The target was a phosphotransferase from Actinomycetes, and the binder was a helical miniprotein of 67 residues.

Target sequence: MSGAVFLVTGASAAGKSTVGRLLAERFPLSAFVEGDVMWKMVVNGREDVTPDPTAEAVRQLHLRYRHGAMVADSYAAAGFVAVHTDVVLEDDLAGYPARIEMRPLYVVVLRPAAAAIAARERGRGTSAYRDFGSVTDGVAAFDAALERSPRIGLWVDSSDHAPADTVDHILAHLPDALISD

Starting binder: NDREVGMALYFFLKFLALEAKERLKKEGASDEEIREYFREEIKKAFAKSKVDIDKLVEQAFKIYKAL

Computed backbone of the complex, before any changes:
């Protein structure tokens, strides 16, 4: 396979970056394109998306989506398999495939695994949003958003799966991940 | 990480606000009934988390009013 794009979305607890990197490693010419890397290019005026984001934070979120899509397209046009990861939810998940011009395009949505939930509970107290209390279970926040997201692409419950098994599952179900024009 | 949790919370609250704008208001729901819808959904989603439900409800309502 050459000249293709994978969009792998999901929470870090679902193994998004680990699965994305392992998937890219399955191809002889591949690139791993992370949205967080695009956002970190902003030197001054960089703003996080919080539960109460400014208009600028939302603008920068969409800008990093655009940059991730552009970089993934550039690698795919050069013959790479581009594996792009980011948190893409709700209306953005429905519209994001249109930002990626190259085909074939595969979309994979990772849900958090039960094993990841258990590991996170052992590391309890690491996440907090001072204006909204303490959110110690990012899985709950991500699942809540995913329950309301449109069902496009291949949705993978990564419960009890090693990351390599998740990659094998994705490659065995490519038709379900493929975006039809 | 904290940025992903923030993004997920924002999208969840925005989706609740969109549902309220597109369905509940059209069905004649008052602002109080819309806040109660947000409260119920937030309580269900975060049953095992220590979140400030009142602040999340008001944030969902703030997004709703801005739509």
């Amino acid at each position: 396979m050459s000249g293709a794009v994978f969009l792998v979305t999901g929470a870090s607890a679902a193994g998004k970056s680990t699965v994305g990197r392992l998937l890219a490693e399955r191809f002889p010419l591949s690139a791993f394109v992370e949205g967080d890397v695009m956002w970190k290019m902003v030197v001054n005026g960089r703003e996080d998306v919080t539960p109460d984001p400014t208009a600028e934070a939302v603008r920068q979120l969409h800008l990093r989506y655009r940059h991730g899509a552009m970089v993934a397209d550039s690698y795919a046009a050069a013959g790479f398999v581009a594996v792009h990861t980011d948190v893409v939810l709700e209306d953005d998940l429905a519209g994001y495939p249109a930002r990626i011009e190259m085909r074939p395009l595969y979309v994979v949505v990772l849900r958090p695994a039960a094993a990841a939930i258990a590991a996170r509970e052992r590391g309890r107290g690491t996440s907090a949003y001072r204006d909204f209390g303490s959110v110690t279970d990012g899985v709950a926040a991500f699942d809540a958003a995913l329950e309301r997201s449109p069902r496009i692409g291949l949705w993978v419950d990564s419960s009890d799966h090693a990351p390599a098994d998740t990659v094998d599952h994705i490659l065995a179900h490519l038709p379900d991940a493929l975006i039809s024009d | 990480n904290d940025r992903e949790v923030g993004m997920a919370l924002y999208f969840f609250l925005k989706f609740l606000a969109l549902e309220a704008k597109e369905r509940l208001k059209k069905e004649g729901a008052s602002d109080e009934e819309i806040r109660e819808y947000f409260r119920e959904e937030i309580k269900k989603a975060f049953a095992k988390s220590k979140v400030d439900i009142d602040k999340l409800v008001e944030q969902a309502f703030k997004i709703y009013k801005a739509l």

The site was formed by several target helices and loops. Its nonpolar surfaces included V49, P51, P53, V87, L89, A141 and F142, and its charged residues included K16, D36, D48, D52, E90, D91, D92 and R148. The binder's first helix made most of the starting contacts. All structures and changes in binding described here came from computation, not experiment. Each variant was built on the best design so far, the incumbent, and compared with it. Substitutions always refer to the binder.

The first variant was E4M/L16H/E41K. In the first helix, E4 had hydrogen-bonded to target S12 and formed a salt bridge with target K16, while L16 lay against target R148. E41, in the second helix, paired with that same arginine. The result was a large predicted loss. No reliable bound arrangement emerged, so new contacts could not be read. Removing two acids from their positive partners was a plausible cause.

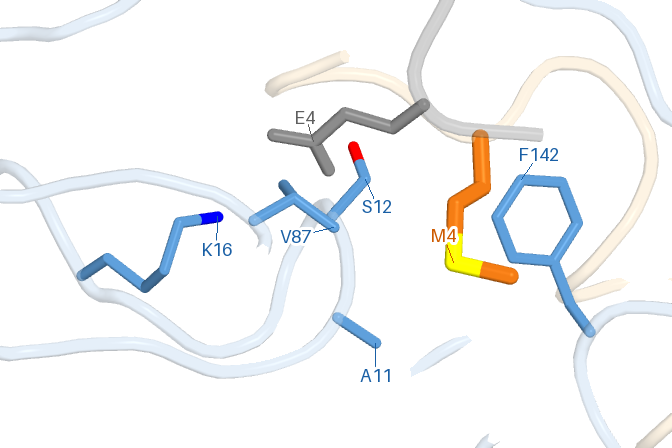
E4M near target S12, K16 and V87, with the old side chain gray, the new one orange and target residues blue. Here and below, any dashes link polar atoms that lie close in one sampled model; the text follows the consensus of the predictions, so the two can differ.

In R3Y/L16Y/F46I, R3 had formed a salt bridge with target D36 and rested on target W39. L16 had touched target R148, and F46, in the second helix, had covered target A140 and A141. Predicted affinity decreased sharply, and the binder could not be placed with confidence. The lost charge or either change in shape might have been responsible.

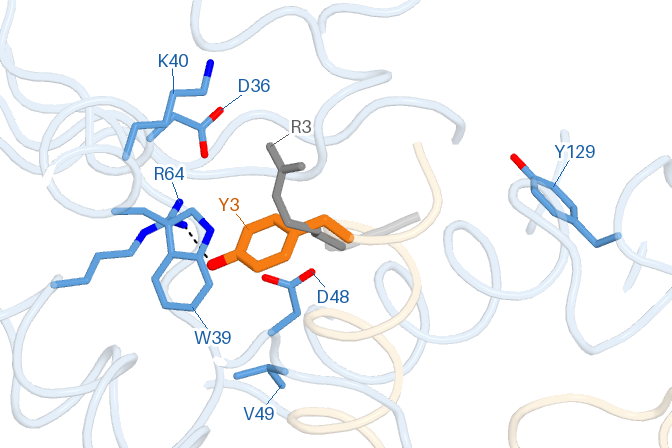
R3Y with target D36, W39, D48 and R64.

Y10S altered a first-helix tyrosine that had nestled against target V49, P53 and V58. This variant was expected to be a much weaker binder, and it had no dependable docked structure. Serine retains a hydroxyl but lacks the ring, so the tyrosine's broad nonpolar surface was probably what mattered.

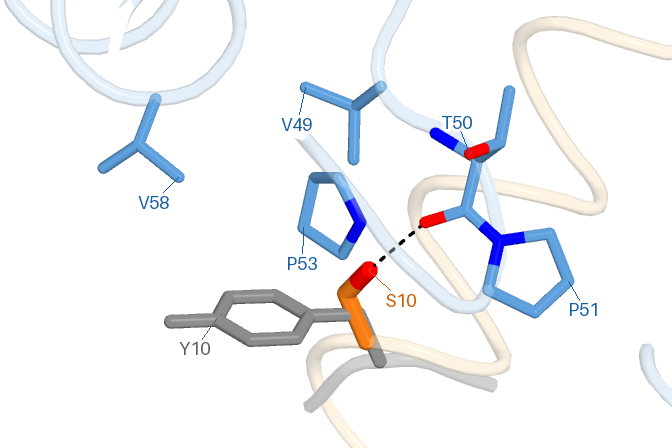
Y10S beside target V49, P51, P53 and V58.

L16K/K50L/K62Y replaced the leucine on target R148, a loop lysine that grazed target S134 and its neighbours, and a third-helix lysine paired with target D52. A large loss was predicted, with the binding geometry left uncertain. Bringing a positive charge toward R148 or giving up the salt bridge could each have contributed.

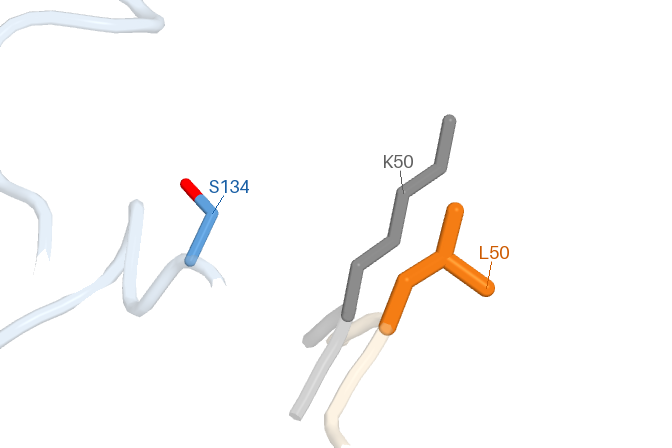
K50L near target S134, with the variant superimposed on the earlier design's pose.

G6N/K14R/K62H changed two first-helix positions and one in the third helix. The backbone of G6 had hydrogen-bonded to target Y129, K14 had no lasting contact, and K62 paired with target D52. Predicted affinity increased, and this variant became the incumbent. N6 now lay against target T50 and P51, R14 formed salt bridges with target E90 and D92, and H62 hydrogen-bonded to D52. Binder Y10 and L13 also reached P51, while binder K55 and L56 left target F132. Arginine's broad charged tip suits clustered acids, but no substitution could be credited individually.

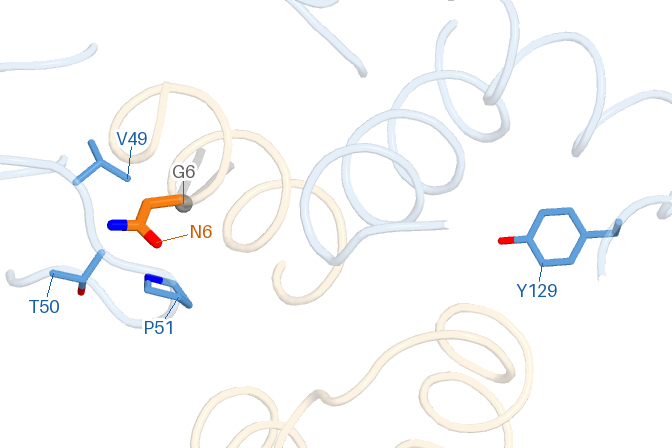
G6N with target V49, T50, P51 and Y129.

L18K changed a first-helix leucine that had only brushed target D91. It gave a large predicted gain and was carried forward. K18 formed salt bridges with target E90 and D91, although hydrogen bonds to target S12 were lost at the start of the helix. The likely explanation was that a flexible, positive side chain complemented an acidic patch to which leucine had offered little.

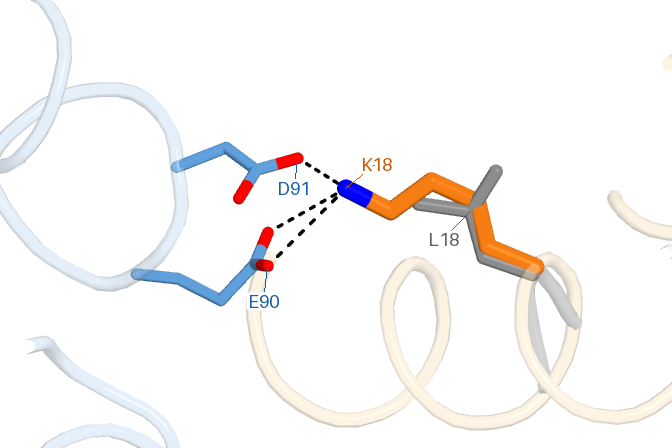
L18K beside target E90 and D91.

Next came E4A/Y10A/K50R. In the incumbent, E4 paired with target K16 and touched target V87 and F142, Y10 spread across target V49, P51, P53 and V58, and K50 skimmed target D137. Predicted affinity decreased greatly. A4 kept only F142, A10 kept only the prolines, and R50 remained marginal. Binder R14 also lost its bridge to target E90. The result agreed with Y10S in suggesting a need for bulk at position 10, though the missing charge at position 4 may have mattered too.

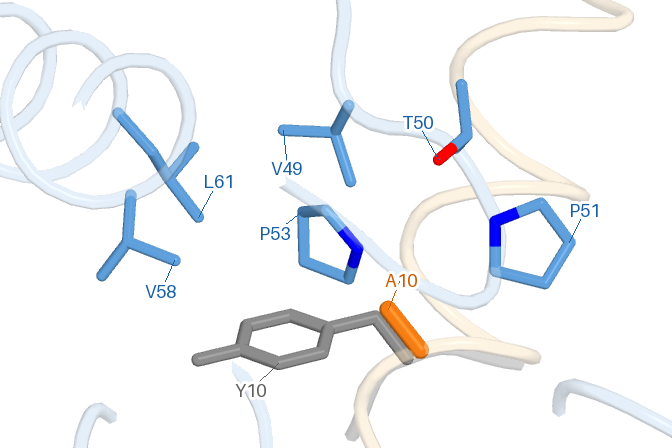
Y10A with target V49, P51, P53 and V58.

L9M exchanged a first-helix leucine that sat against target P51 and A141. Predicted affinity was essentially unchanged, and the incumbent stayed. Methionine touched the same residues, suggesting that either nonpolar side chain could fill this space.

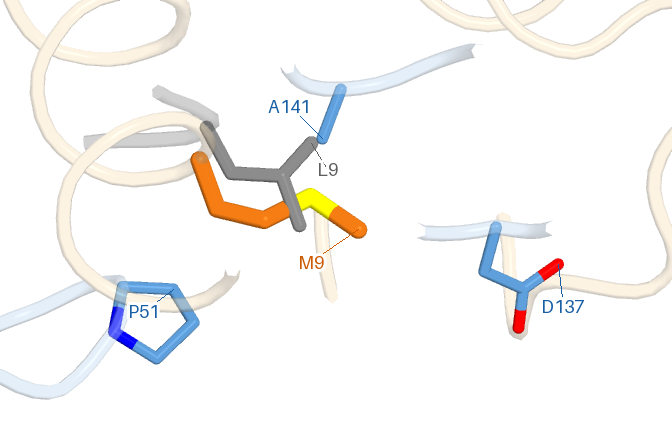
L9M near target P51, D137 and A141.

R3Y/E4R/L13Y lay entirely in the first helix. R3 had engaged target D36 and W39, E4 had engaged target K16, V87 and F142, and L13 had rested on target P51. The prediction was for a far weaker binder. Y3 hydrogen-bonded to target D36 and R64, R4 paired with D36 instead of K16, and Y13 stayed on P51. The new polar contacts apparently did not make up for the original charge pairs and packing.

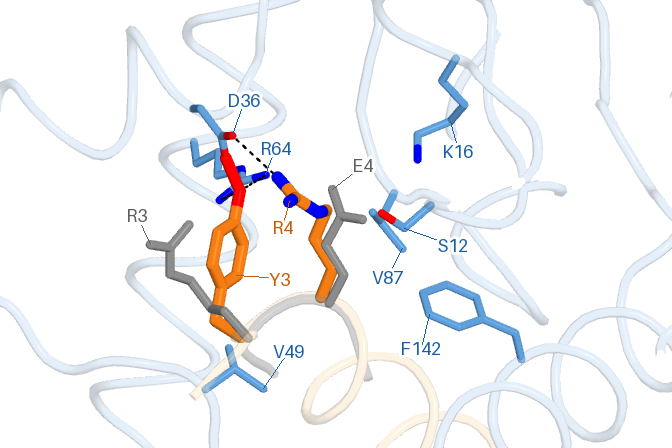
R3Y and E4R with target K16, D36, R64 and V87.

F11W enlarged a first-helix ring that had lain against target L61 and L89. This brought a large predicted loss. W11 touched target Y65, V87, L89 and E90 and hydrogen-bonded to target D92. However, binder R14 lost its salt bridge to D92, and binder K18 lost its bridge to E90. The larger ring probably disturbed these neighbouring pairs, showing how a residue can gain contacts at the expense of the whole interface.

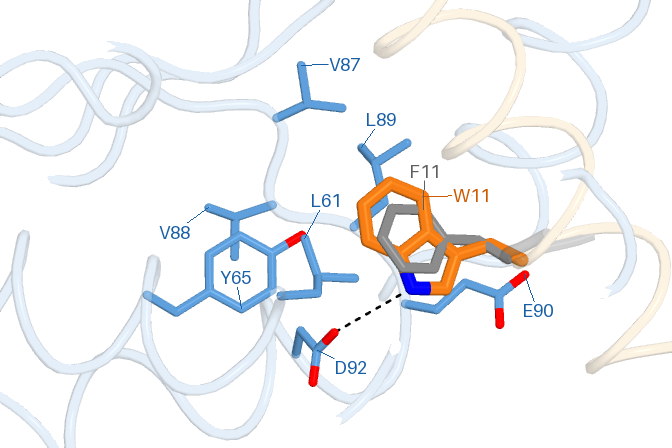
F11W among target L61, Y65, L89, E90 and D92.

In N6T/Y10L/V51L, N6 had rested on target T50 and P51, Y10 had covered the adjoining nonpolar patch, and V51, in a binder loop, had touched target D137. Predicted affinity decreased steeply, and no trustworthy complex was obtained. Leucine may have been a poor replacement for the flat tyrosine ring, but its effect could not be separated from the others.

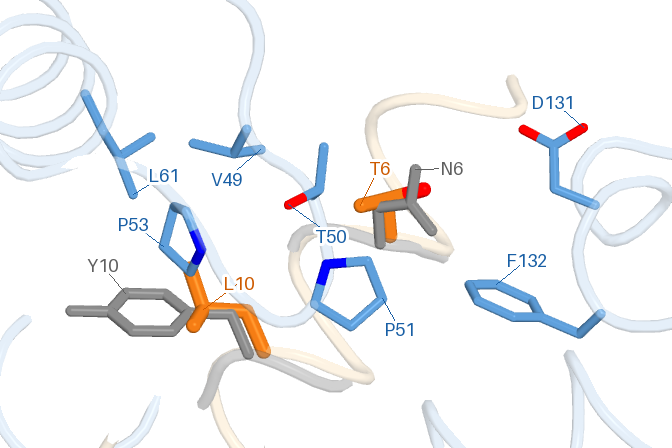
N6T and Y10L near target V49, T50, P51 and P53.

N1G/F11A/F15A shortened the terminal residue and two first-helix side chains. N1 had scarcely reached target S12, F11 had contacted target L61 and L89, and F15 had contacted target E90 and R148. The variant was expected to be a stronger binder and became the incumbent. G1 made no persistent contact, while binder A11 still touched L89 and binder A15 still touched E90 and R148. Elsewhere, binder R3 gained a salt bridge with target D48, and N6 hydrogen-bonded to the backbone of target V49. Less bulk may have let the helix settle better, which fitted the F11W result, although none of these substitutions was tested alone.

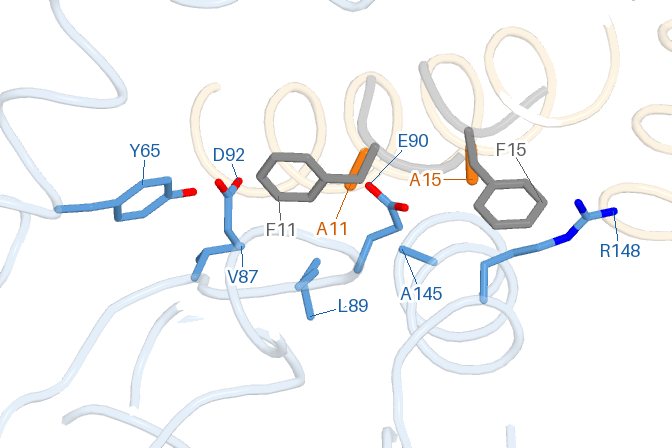
F11A and F15A with target L89, E90 and R148.

R3E/R14Y/K50N replaced three positive residues. R3 had paired with target D36 and D48, R14 had paired with target E90 and D92, and K50 had lain at the fringe of target D137. A large predicted loss followed. E3 formed a salt bridge with target R64 but sat close to the like charges of D36 and D48. Y14 only grazed target D91, N50 had no stable partner, and binder K18 lost E90. Poorer charge matching at both acidic patches was the likely cause.

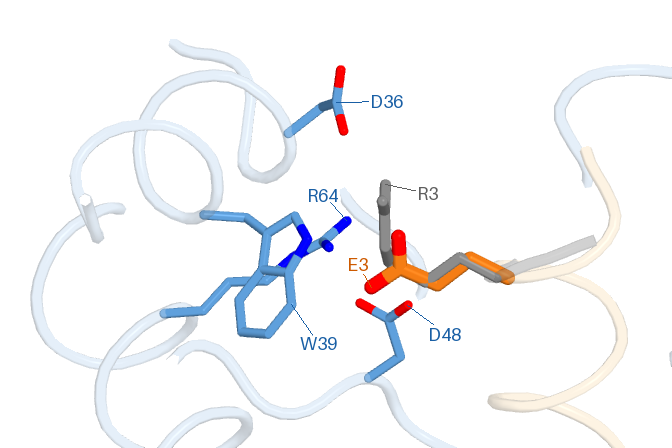
R3E with target D36, W39, D48 and R64.

E4D/L9Q/F46A altered the glutamate on target K16 and V87, the leucine on target P51 and A141, and the phenylalanine on target A140 and A141. This variant was expected to be a considerably weaker binder. D4 kept the salt bridge and added a hydrogen bond to target S12, but Q9 retained only P51 and A46 lost touch with the target. Uncovering the nonpolar surface around A141 seemed the more probable cost.

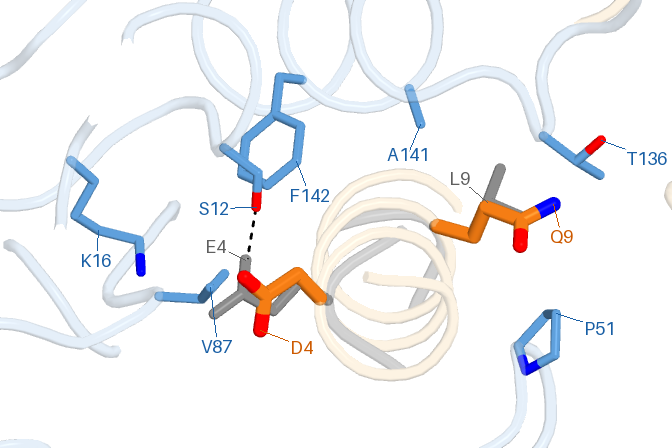
E4D and L9Q near target S12, K16, P51 and A141.

In A8M/K18N/F46M, first-helix A8 had fitted against target A141 and F142, K18 had paired with target E90 and D91, and F46 had covered target A140 and A141. Predicted affinity decreased. M8 reached further, to the target's A11, V87 and L89, but N18 kept only a hydrogen bond to D91, and M46 touched only A140. Given the isolated effect of L18K, losing the lysine's charge probably contributed.

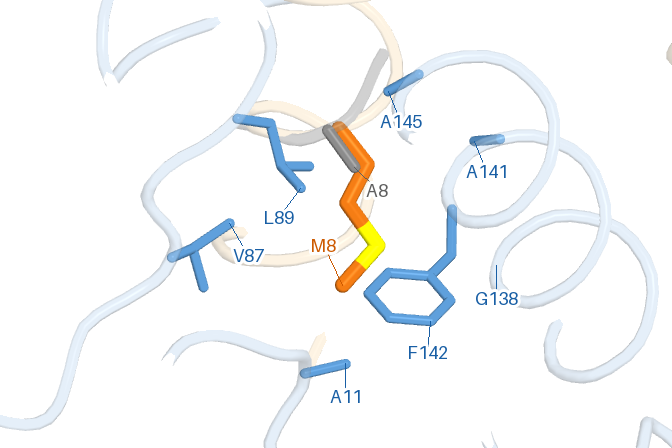
A8M among target V87, L89, A141 and F142.

N6G/K55E/H62K restored two starting residues and reversed a third-helix charge. N6 had hydrogen-bonded to the backbone of target V49 and lain along target T50 and P51, K55 had no regular partner, and H62 had hydrogen-bonded to target D52. The outcome was a predicted loss. G6 made only glancing contacts, E55 approached the like charge of target D131, and K62 paired with D52. Binder R3 also lost its bridge to target D48. A looser hold on the V49 loop or the new repulsion could have explained the result.

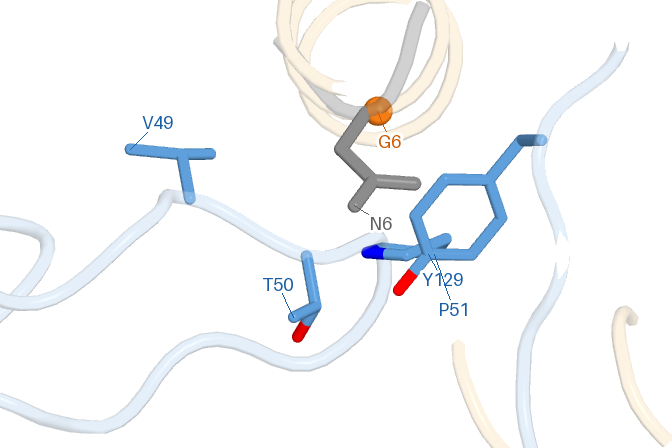
N6G beside target V49, T50 and P51.

The best design overall was the incumbent established by N1G/F11A/F15A, which also carried G6N/K14R/K62H and L18K. It was expected to be a much stronger binder than the starting design, and its interface was modelled with confidence.

Final binder: GDREVNMALYAFLRALAKEAKERLKKEGASDEEIREYFREEIKKAFAKSKVDIDKLVEQAFHIYKAL

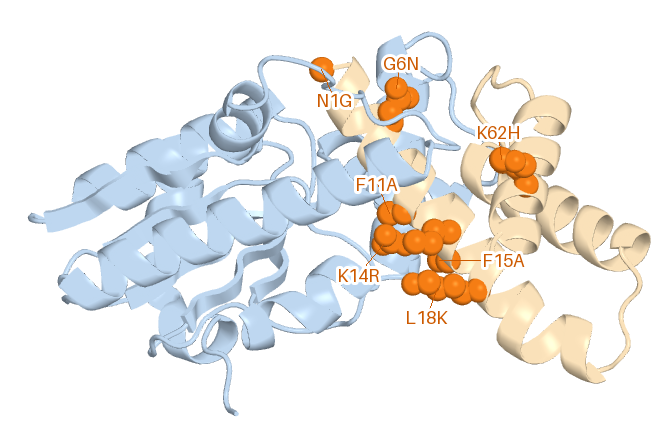
The final complex, with the target pale blue, the binder pale orange and side chains that differ from the start shown as orange spheres.

Taken together, the predictions favored a first helix with a nonpolar middle and matched charges at either end. The clearest evidence came from single substitutions: lysine at binder position 18 suited target E90 and D91, tyrosine at 10 suited the patch around target P53 and V58, and either leucine or methionine served at 9. Serine at 10 and tryptophan at 11 were choices to avoid.

Combined substitutions gave more tentative support to arginine at binder position 3 for target D36 and D48, an acid at 4 for target K16, and arginine at 14 for target E90 and D92. They also favored asparagine at 6 along the target's V49 loop, small side chains at 11 and 15, and phenylalanine at 46 over target A140 and A141, while histidine at 62 was compatible with target D52. In general, the predictions favored keeping the nonpolar patches covered, keeping acids away from the target's acidic clusters, and avoiding bulk that disrupted neighbouring salt bridges.